# Variants of an antibody Fv against FosB

The target was the metallothiol transferase FosB from Shouchella clausii.

Target sequence: MVNGINHMTFSVSNMDKAVSFYKHVFMEAPLVLGEKTAYFTIGGTWLALNLQPDIDRKEIRQSYTHIAFSIEESQLDAFYTRLLEAGADILPGRKRQVETEGKSIYFRDPDGHLLEVHTGTLAERLAHYEKTAPDMLVNIDEQNKK

Starting heavy (HC) and light (LC) chains, each numbered sequentially: VH: QVQLQESGPGLVKPSETLSLTCTVSGFSVSDHQWHWVRQAPGKGLEWLGVIYQNGKTNYNTPFTSRLTISVDTSKNQFSLKLSSVTAADTAVYYCARFSDVSRHHWGQGTLVTVSS VL: EIVLTQSPDFQSVTPKEKVTITCRASQSVGGDLHWYQQKPDQSPKLLIKHAKLLLSGIPSRFSGSGSGTDFTLTINSLEAEDAATYYCQQYFSLKITFGQGTKLEIK

Co-folded model of the target and the binder:
């Protein structure tokens, strides 16, 4: 039985730059810090950074593959300000109905990993699509069993 | 060996622009964050600002309207400009590199006196 | 802004004594607190980073402790050459701050 995400590992090209980004943006000090490895807790989840200085990152910088962290709406403006201060690459998000889909900020870390902070839940998304996307399967009954 | 060295005029007239350059050896200036810190005579250390690898800057609040930090990759240098100076800007100015992973580095410092 | 407050501001000490300097942060910085020594007409010299990690080449009589908001630098048998001003620094936030300094003098 899978009980959740144990950790996430990101490949980083410069440990100093990556540690500075995650420390300042998320306001978390690293729990482990070395030349090739750093560990954080971000939103209660173990994030590992592993040094790989010489890999191609073009695909990573183009991909929509991303991690979304939960955030309260009341913290969005402060988070956005920290992203600006950190010089993060902040991306435009998609158009959403705030009441039913929530709000997001999309950004990239120094190595191009796409990240999101999001205020909504899966349950809210299912309810929204049940009303607005009649050509998709929306199985809210399966979600309710979880 | 990483070394940082400040250079620039030691005397600046009030209302003019203070301009300093930090020459970096041992590292590429484009691979790190670079800081300016100053220390007025007999006073403590005061952080002025930083320039990041992507060229964006973050300045200490009192200096946001007067301070410009920039990088010249062809000379492996970064620079400070502080406009509209007064006698209160008389200080030793340090360029510095701060690091979570490795050593911190400081220049030797250069005294700038603001005087008529 | 994270304010760092050091104590004491000044201390006159006898060689071979143990010296303790404290630094208090206005909010938690985790372990991201660093200690510098500055002698007259010199640039600051990093002694300890991440609260507890003594840098190579720094005498073992120096040590650091603490986390969160309360930090301590200890000199465990003062030498005459340790007369200097000591600063704490945080790099937890993007806007770096320093403590106001603690000056140690030899009696």

All structures and outcomes here were computed rather than measured, so they remain plausible but untested predictions.

## LC L94E

LC L94E ranked worse than the starting design, which stayed the baseline. The CDR-L3 leucine had rested against target H24, E85 and A86. Glutamate lost the A86 contact and brought a negative charge close to E85, so repulsion probably contributed.

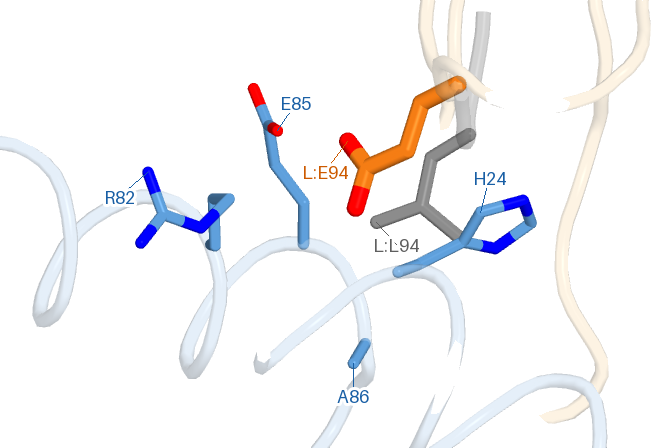
LC L94E with target H24, R82, E85 and A86, the old side chain in gray, the new in orange and target residues in blue. Here and below, any dashes link polar atoms that lie close in one sampled model; the text follows the consensus of the predictions, so the two can differ.

## HC S99D

HC S99D left the ranking about level. In CDR-H3, serine's hydrogen bond to target D16 gave way to a contact between two acids, and HC R97 lost its salt bridge to D16. New contacts elsewhere may have offset this unfavorable chemistry.

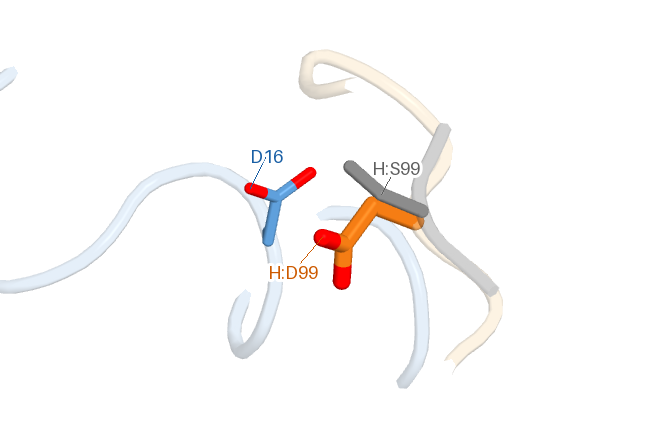
HC S99D beside target D16.

## HC V101S

With HC V101S, the design ranked worse. This CDR-H3 valine had lain against target M15, D16 and E35. Serine added hydrogen bonds to D16 but lost the other two neighbors, and the HC R97 salt bridge disappeared. The new polar bonds apparently could not replace valine's packing.

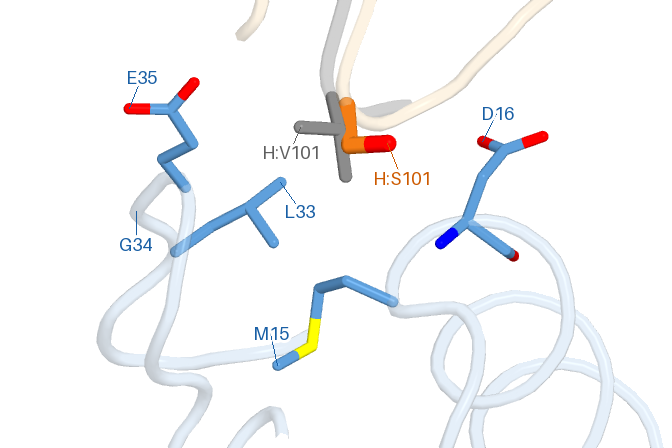
HC V101S among target M15, D16, L33 and E35.

## HC N54T

HC N54T ranked about the same as the baseline. Asparagine in CDR-H2 had hydrogen-bonded to the backbone of target G87, while threonine only grazed that loop residue, suggesting that the bond mattered little.

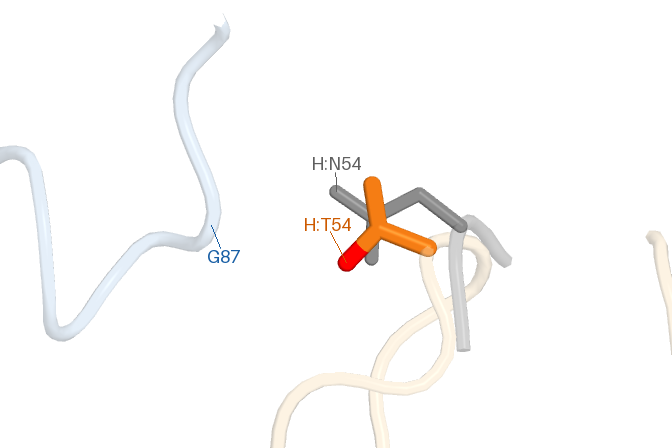
HC N54T next to target G87.

## HC N58H

The ranking hardly moved with HC N58H. Histidine turned a marginal CDR-H2 contact with target E85 into a fuller one, and HC K56 gained contacts nearby. Losses at target K17 and A86 may have balanced these gains.

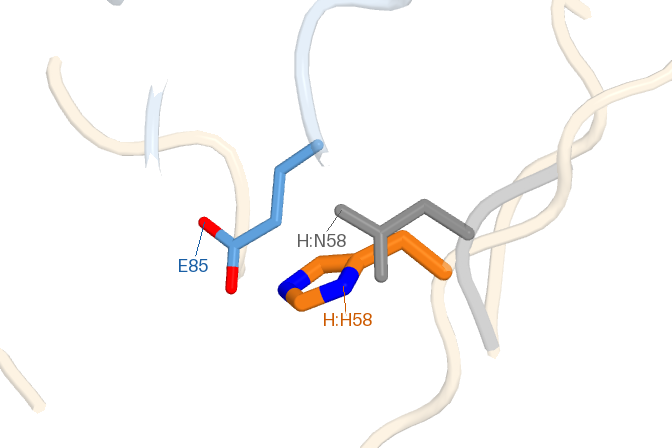
HC N58H alongside target E85.

## HC V101D

HC V101D ranked worse. Aspartate still touched target M15 and D16, but lost E35 and placed its charge near that of D16. Taken with the serine step, this suggested a preference for a nonpolar side chain here.

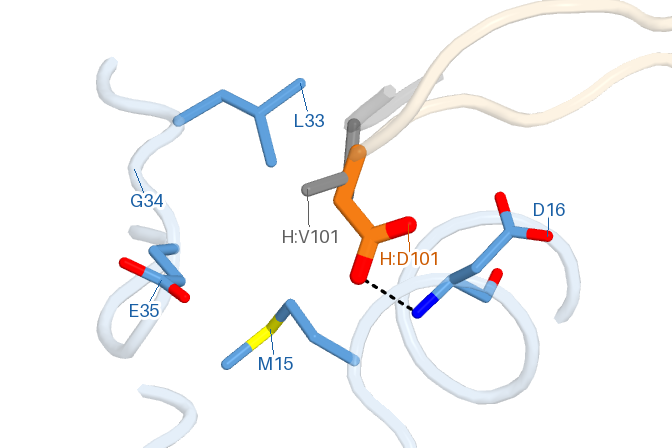
HC V101D with target M15, D16, L33 and E35.

## LC Y91N + LC F92R + LC S93N

The combination LC Y91N + LC F92R + LC S93N ranked far worse. In CDR-L3, LC F92 had covered target K23, M27, E28 and A29, LC Y91 had bonded through its backbone to target K23 and H24, and LC S93 had only brushed H24. The variant could not be placed reliably, so its contacts were unknown. Loss of aromatic packing was a plausible cause, but no single mutation could be blamed.

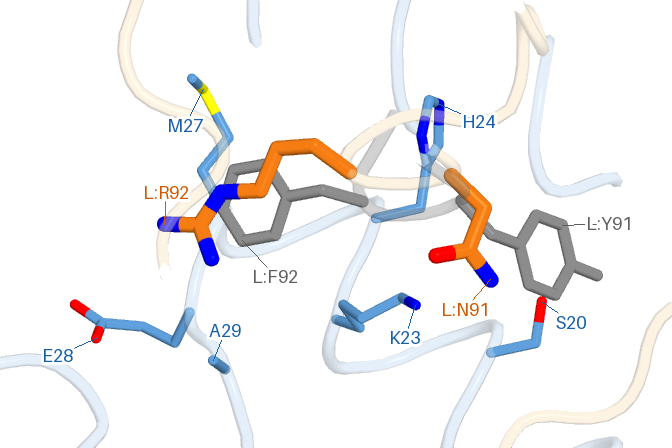
LC Y91N + LC F92R with target K23, H24, M27, E28 and A29.

## LC L94Y

LC L94Y ranked roughly level with the baseline. Tyrosine kept leucine's contacts with target H24, E85 and A86 and added a hydrogen bond to target S20, while HC V101 lost its backbone bond to target D16. The site seemed to accept a ring without profiting from it.

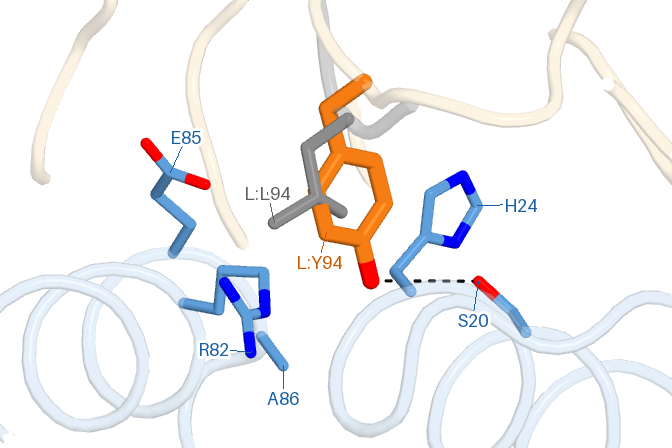
LC L94Y among target S20, H24, E85 and A86.

## LC Y91D

LC Y91D ranked slightly better and became the baseline. The backbone hydrogen bonds to target K23 and H24 survived, while the ring's contact with H24 was exchanged for a salt bridge to K23. Pairing an acid with this helix lysine probably supplied the small gain, though CDR-H2 also picked up contacts.

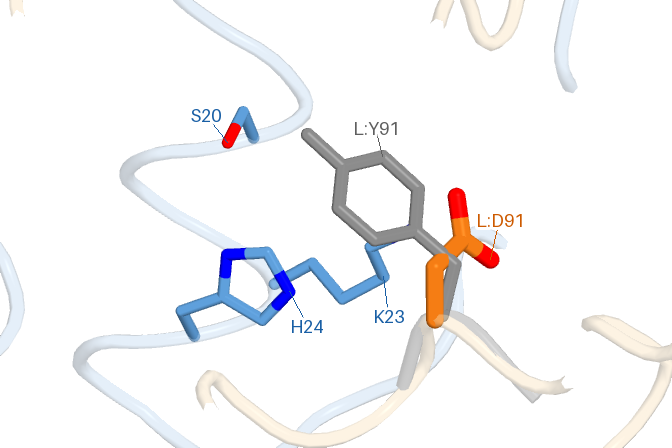
LC Y91D near target S20, K23 and H24.

## HC D100E + LC G30K + LC D32Q

Together, HC D100E + LC G30K + LC D32Q ranked better, and all three were carried forward. The longer HC E100 kept the salt bridge to target K23, no longer held its charge close to target D16, and lay along D16, V19 and S20.

In CDR-L1, where glycine had made no lasting contact, LC K30 formed a salt bridge with target E28, bonded to the M27 backbone and touched A29. LC Q32 traded a salt bridge with target K23 for a hydrogen bond and also reached A29. Both eased repulsion and the new charge pair could have helped, but this step did not separate them.

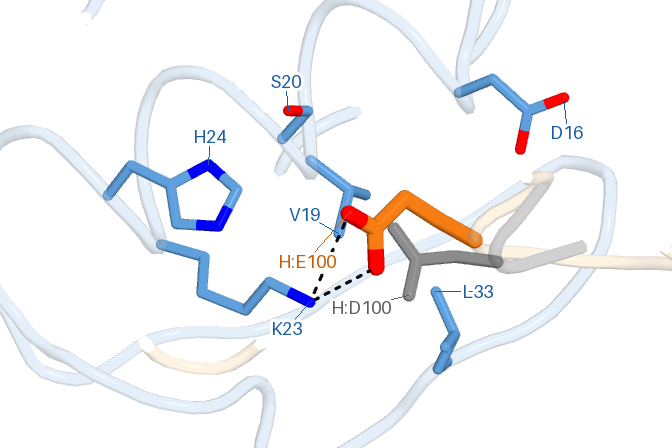
HC D100E with target D16, V19, S20 and K23.

## HC Q53W + HC N58Y + LC L94H

The design with HC Q53W + HC N58Y + LC L94H ranked slightly worse. HC W53 leaned on target K17 as glutamine had. HC Y58 gained a hydrogen bond to the target E85 backbone, while HC Y52 lost its own. Both HC Y52 and LC H94 came away from target A86. These losses may have outweighed the gains, though the responsible mutation was unclear.

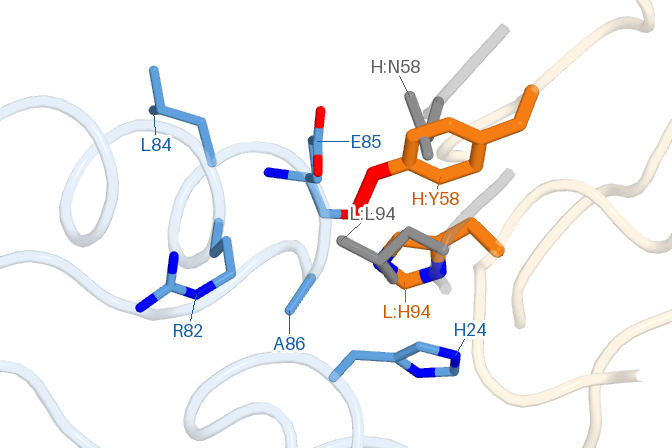
HC N58Y + LC L94H around target H24, E85 and A86.

## LC L94F

LC L94F made little difference to the ranking. Phenylalanine preserved leucine's contacts and extended to target R82, but HC Y52 lost its hold on target E85 and A86. As with tyrosine, extra bulk appeared merely tolerated.

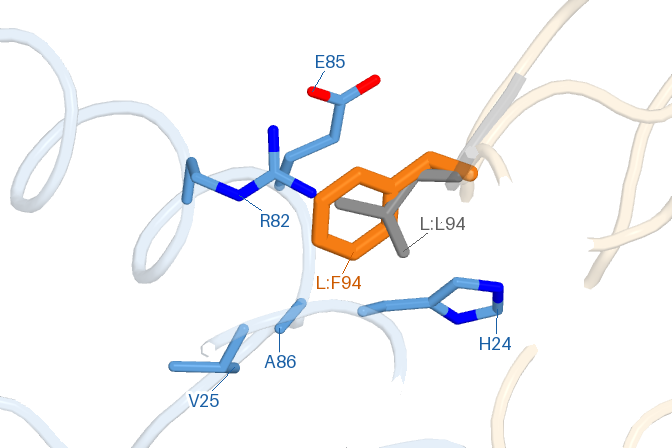
LC L94F among target H24, R82, E85 and A86.

## HC N58Y

On its own, HC N58Y ranked about the same. Tyrosine sat against target E85, as asparagine did in this baseline. The earlier triple's slight decline therefore probably involved its other mutations, alone or in combination.

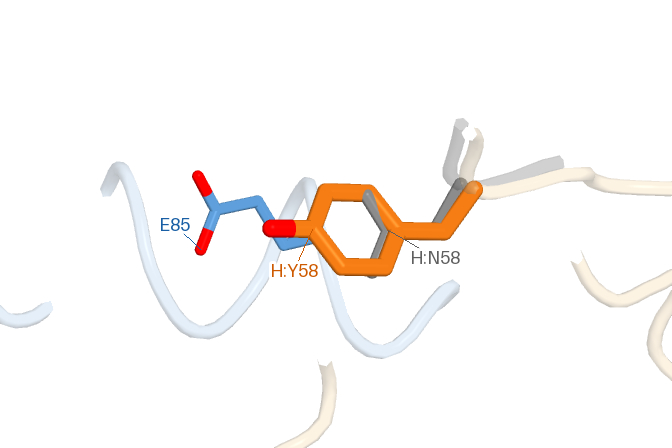
HC N58Y beside target E85.

## LC D91E

The ranking held steady with LC D91E. Glutamate retained the salt bridge to target K23 and the backbone bond to target H24, although the backbone bond to K23 was lost. Charge seemed to count for more than length.

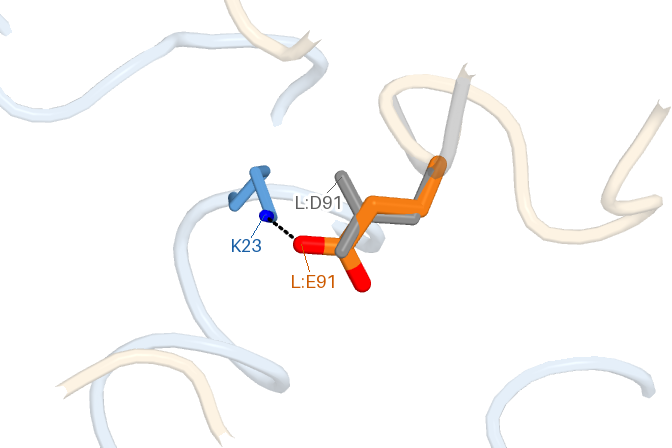
LC D91E next to target K23.

## HC Q33V

HC Q33V ranked worse. The CDR-H1 glutamine had only skimmed target S20, and valine made no consistent target contact. HC Y52 lost its packing against target E85, but that also happened in neutral steps, so the contacts did not explain the result.

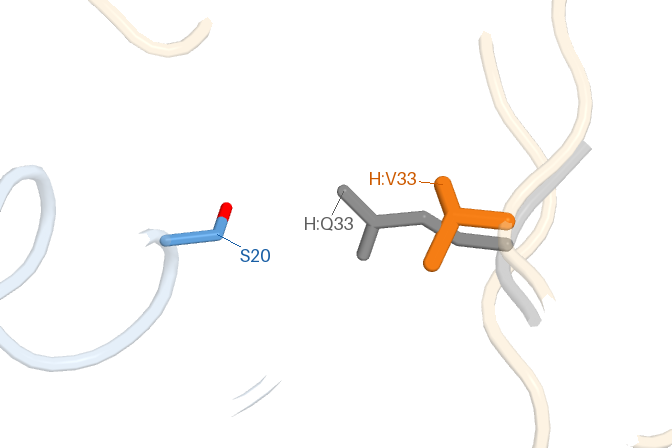
HC Q33V with target S20.

## LC H50V

LC H50V ranked on a par with the baseline. By now the CDR-L2 histidine scarcely reached target L33, and valine had no stable partner, so there was probably little to lose.

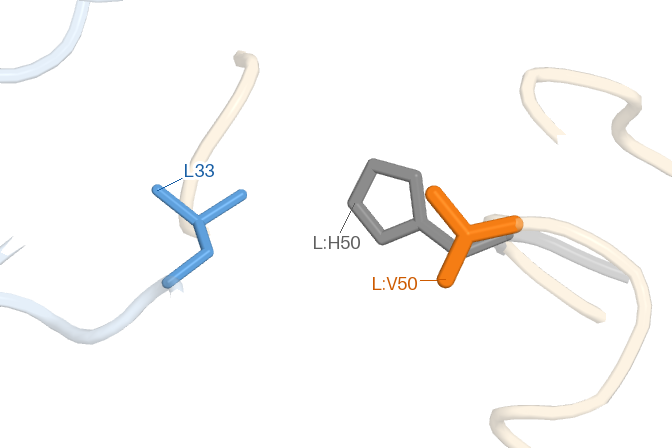
LC H50V with target L33.

## LC Q32Y

After LC Q32Y, the design ranked worse. Tyrosine stayed against target K23 and A29 and reached P30, but gave up glutamine's hydrogen bond to K23. Nearby LC K30 also lost its bonds to target M27 and E28, suggesting that the ring disturbed the loop's polar contacts.

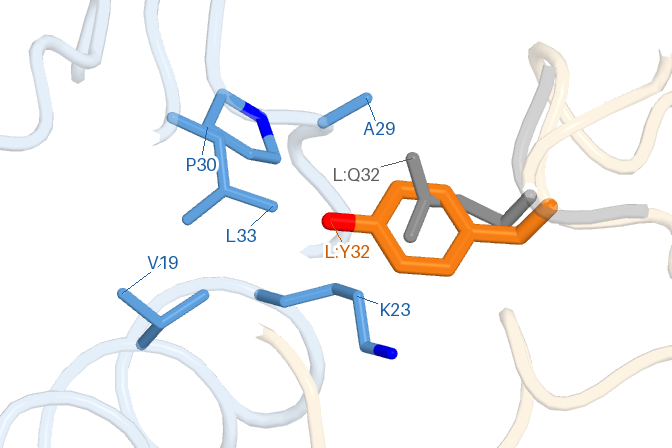
LC Q32Y near target K23, A29 and P30.

## HC Y52M

HC Y52M left the ranking essentially unchanged. The CDR-H2 tyrosine had spanned target E85, A86 and G87 and bonded to the E85 backbone, whereas methionine touched only A86. HC N58 took up a bond to that backbone, which may have compensated.

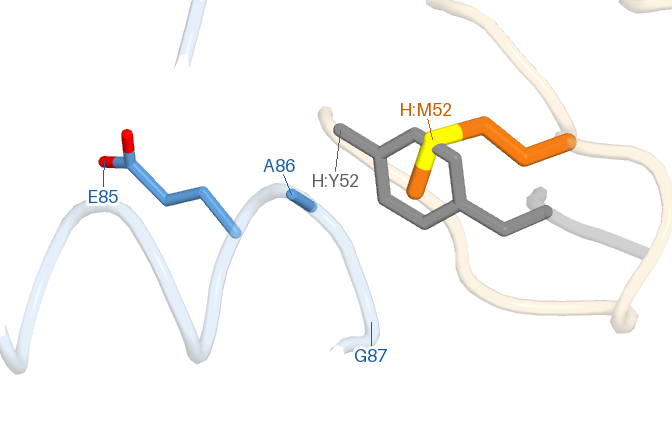
HC Y52M alongside target E85, A86 and G87.

## HC Q53D

HC Q53D ranked better and was kept. Aspartate maintained the CDR-H2 contact with target K17 and added a salt bridge to it. No other contacts changed, making the charge pair the likely cause.

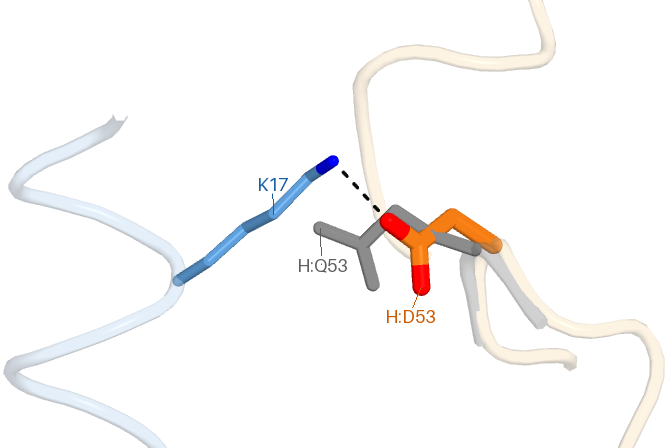
HC Q53D beside target K17.

## HC Q53D + HC D100E + LC G30K + LC D32Q + LC Y91D

The best design overall carried these five mutations. It ranked far better than the start, and its interface was predicted with confidence.

Final sequences: VH: QVQLQESGPGLVKPSETLSLTCTVSGFSVSDHQWHWVRQAPGKGLEWLGVIYDNGKTNYNTPFTSRLTISVDTSKNQFSLKLSSVTAADTAVYYCARFSEVSRHHWGQGTLVTVSS VL: EIVLTQSPDFQSVTPKEKVTITCRASQSVKGQLHWYQQKPDQSPKLLIKHAKLLLSGIPSRFSGSGSGTDFTLTINSLEAEDAATYYCQQDFSLKITFGQGTKLEIK

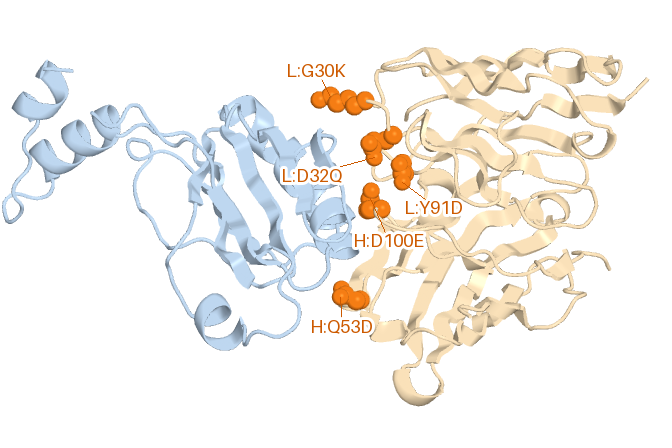
The final complex, with the target pale blue, the binder pale orange and side chains that differ from the start as orange spheres.

## What FosB wanted from a binder

The predictions favored acids facing the target's helix lysines: aspartate at HC 53 for K17, and either acid at LC 91 for K23. They also favored, as a set, glutamate at HC 100 and glutamine at LC 32 around target K23, with lysine at LC 30 opposite target E28.

Nonpolar packing carried much of the remaining modelled interface. HC V101 met target M15 and L33, LC F92 covered target K23 and the M27–A29 loop, and leucine, phenylalanine or tyrosine served similarly at LC 94. HC 52, 54, 58 and 99 and LC 50 tolerated the single mutations tried.

The predictions argued against an acid at LC 94 near target E85, serine or aspartate at HC 101, tyrosine at LC 32, valine at HC 33, and replacing LC 91–93 together with polar or basic residues.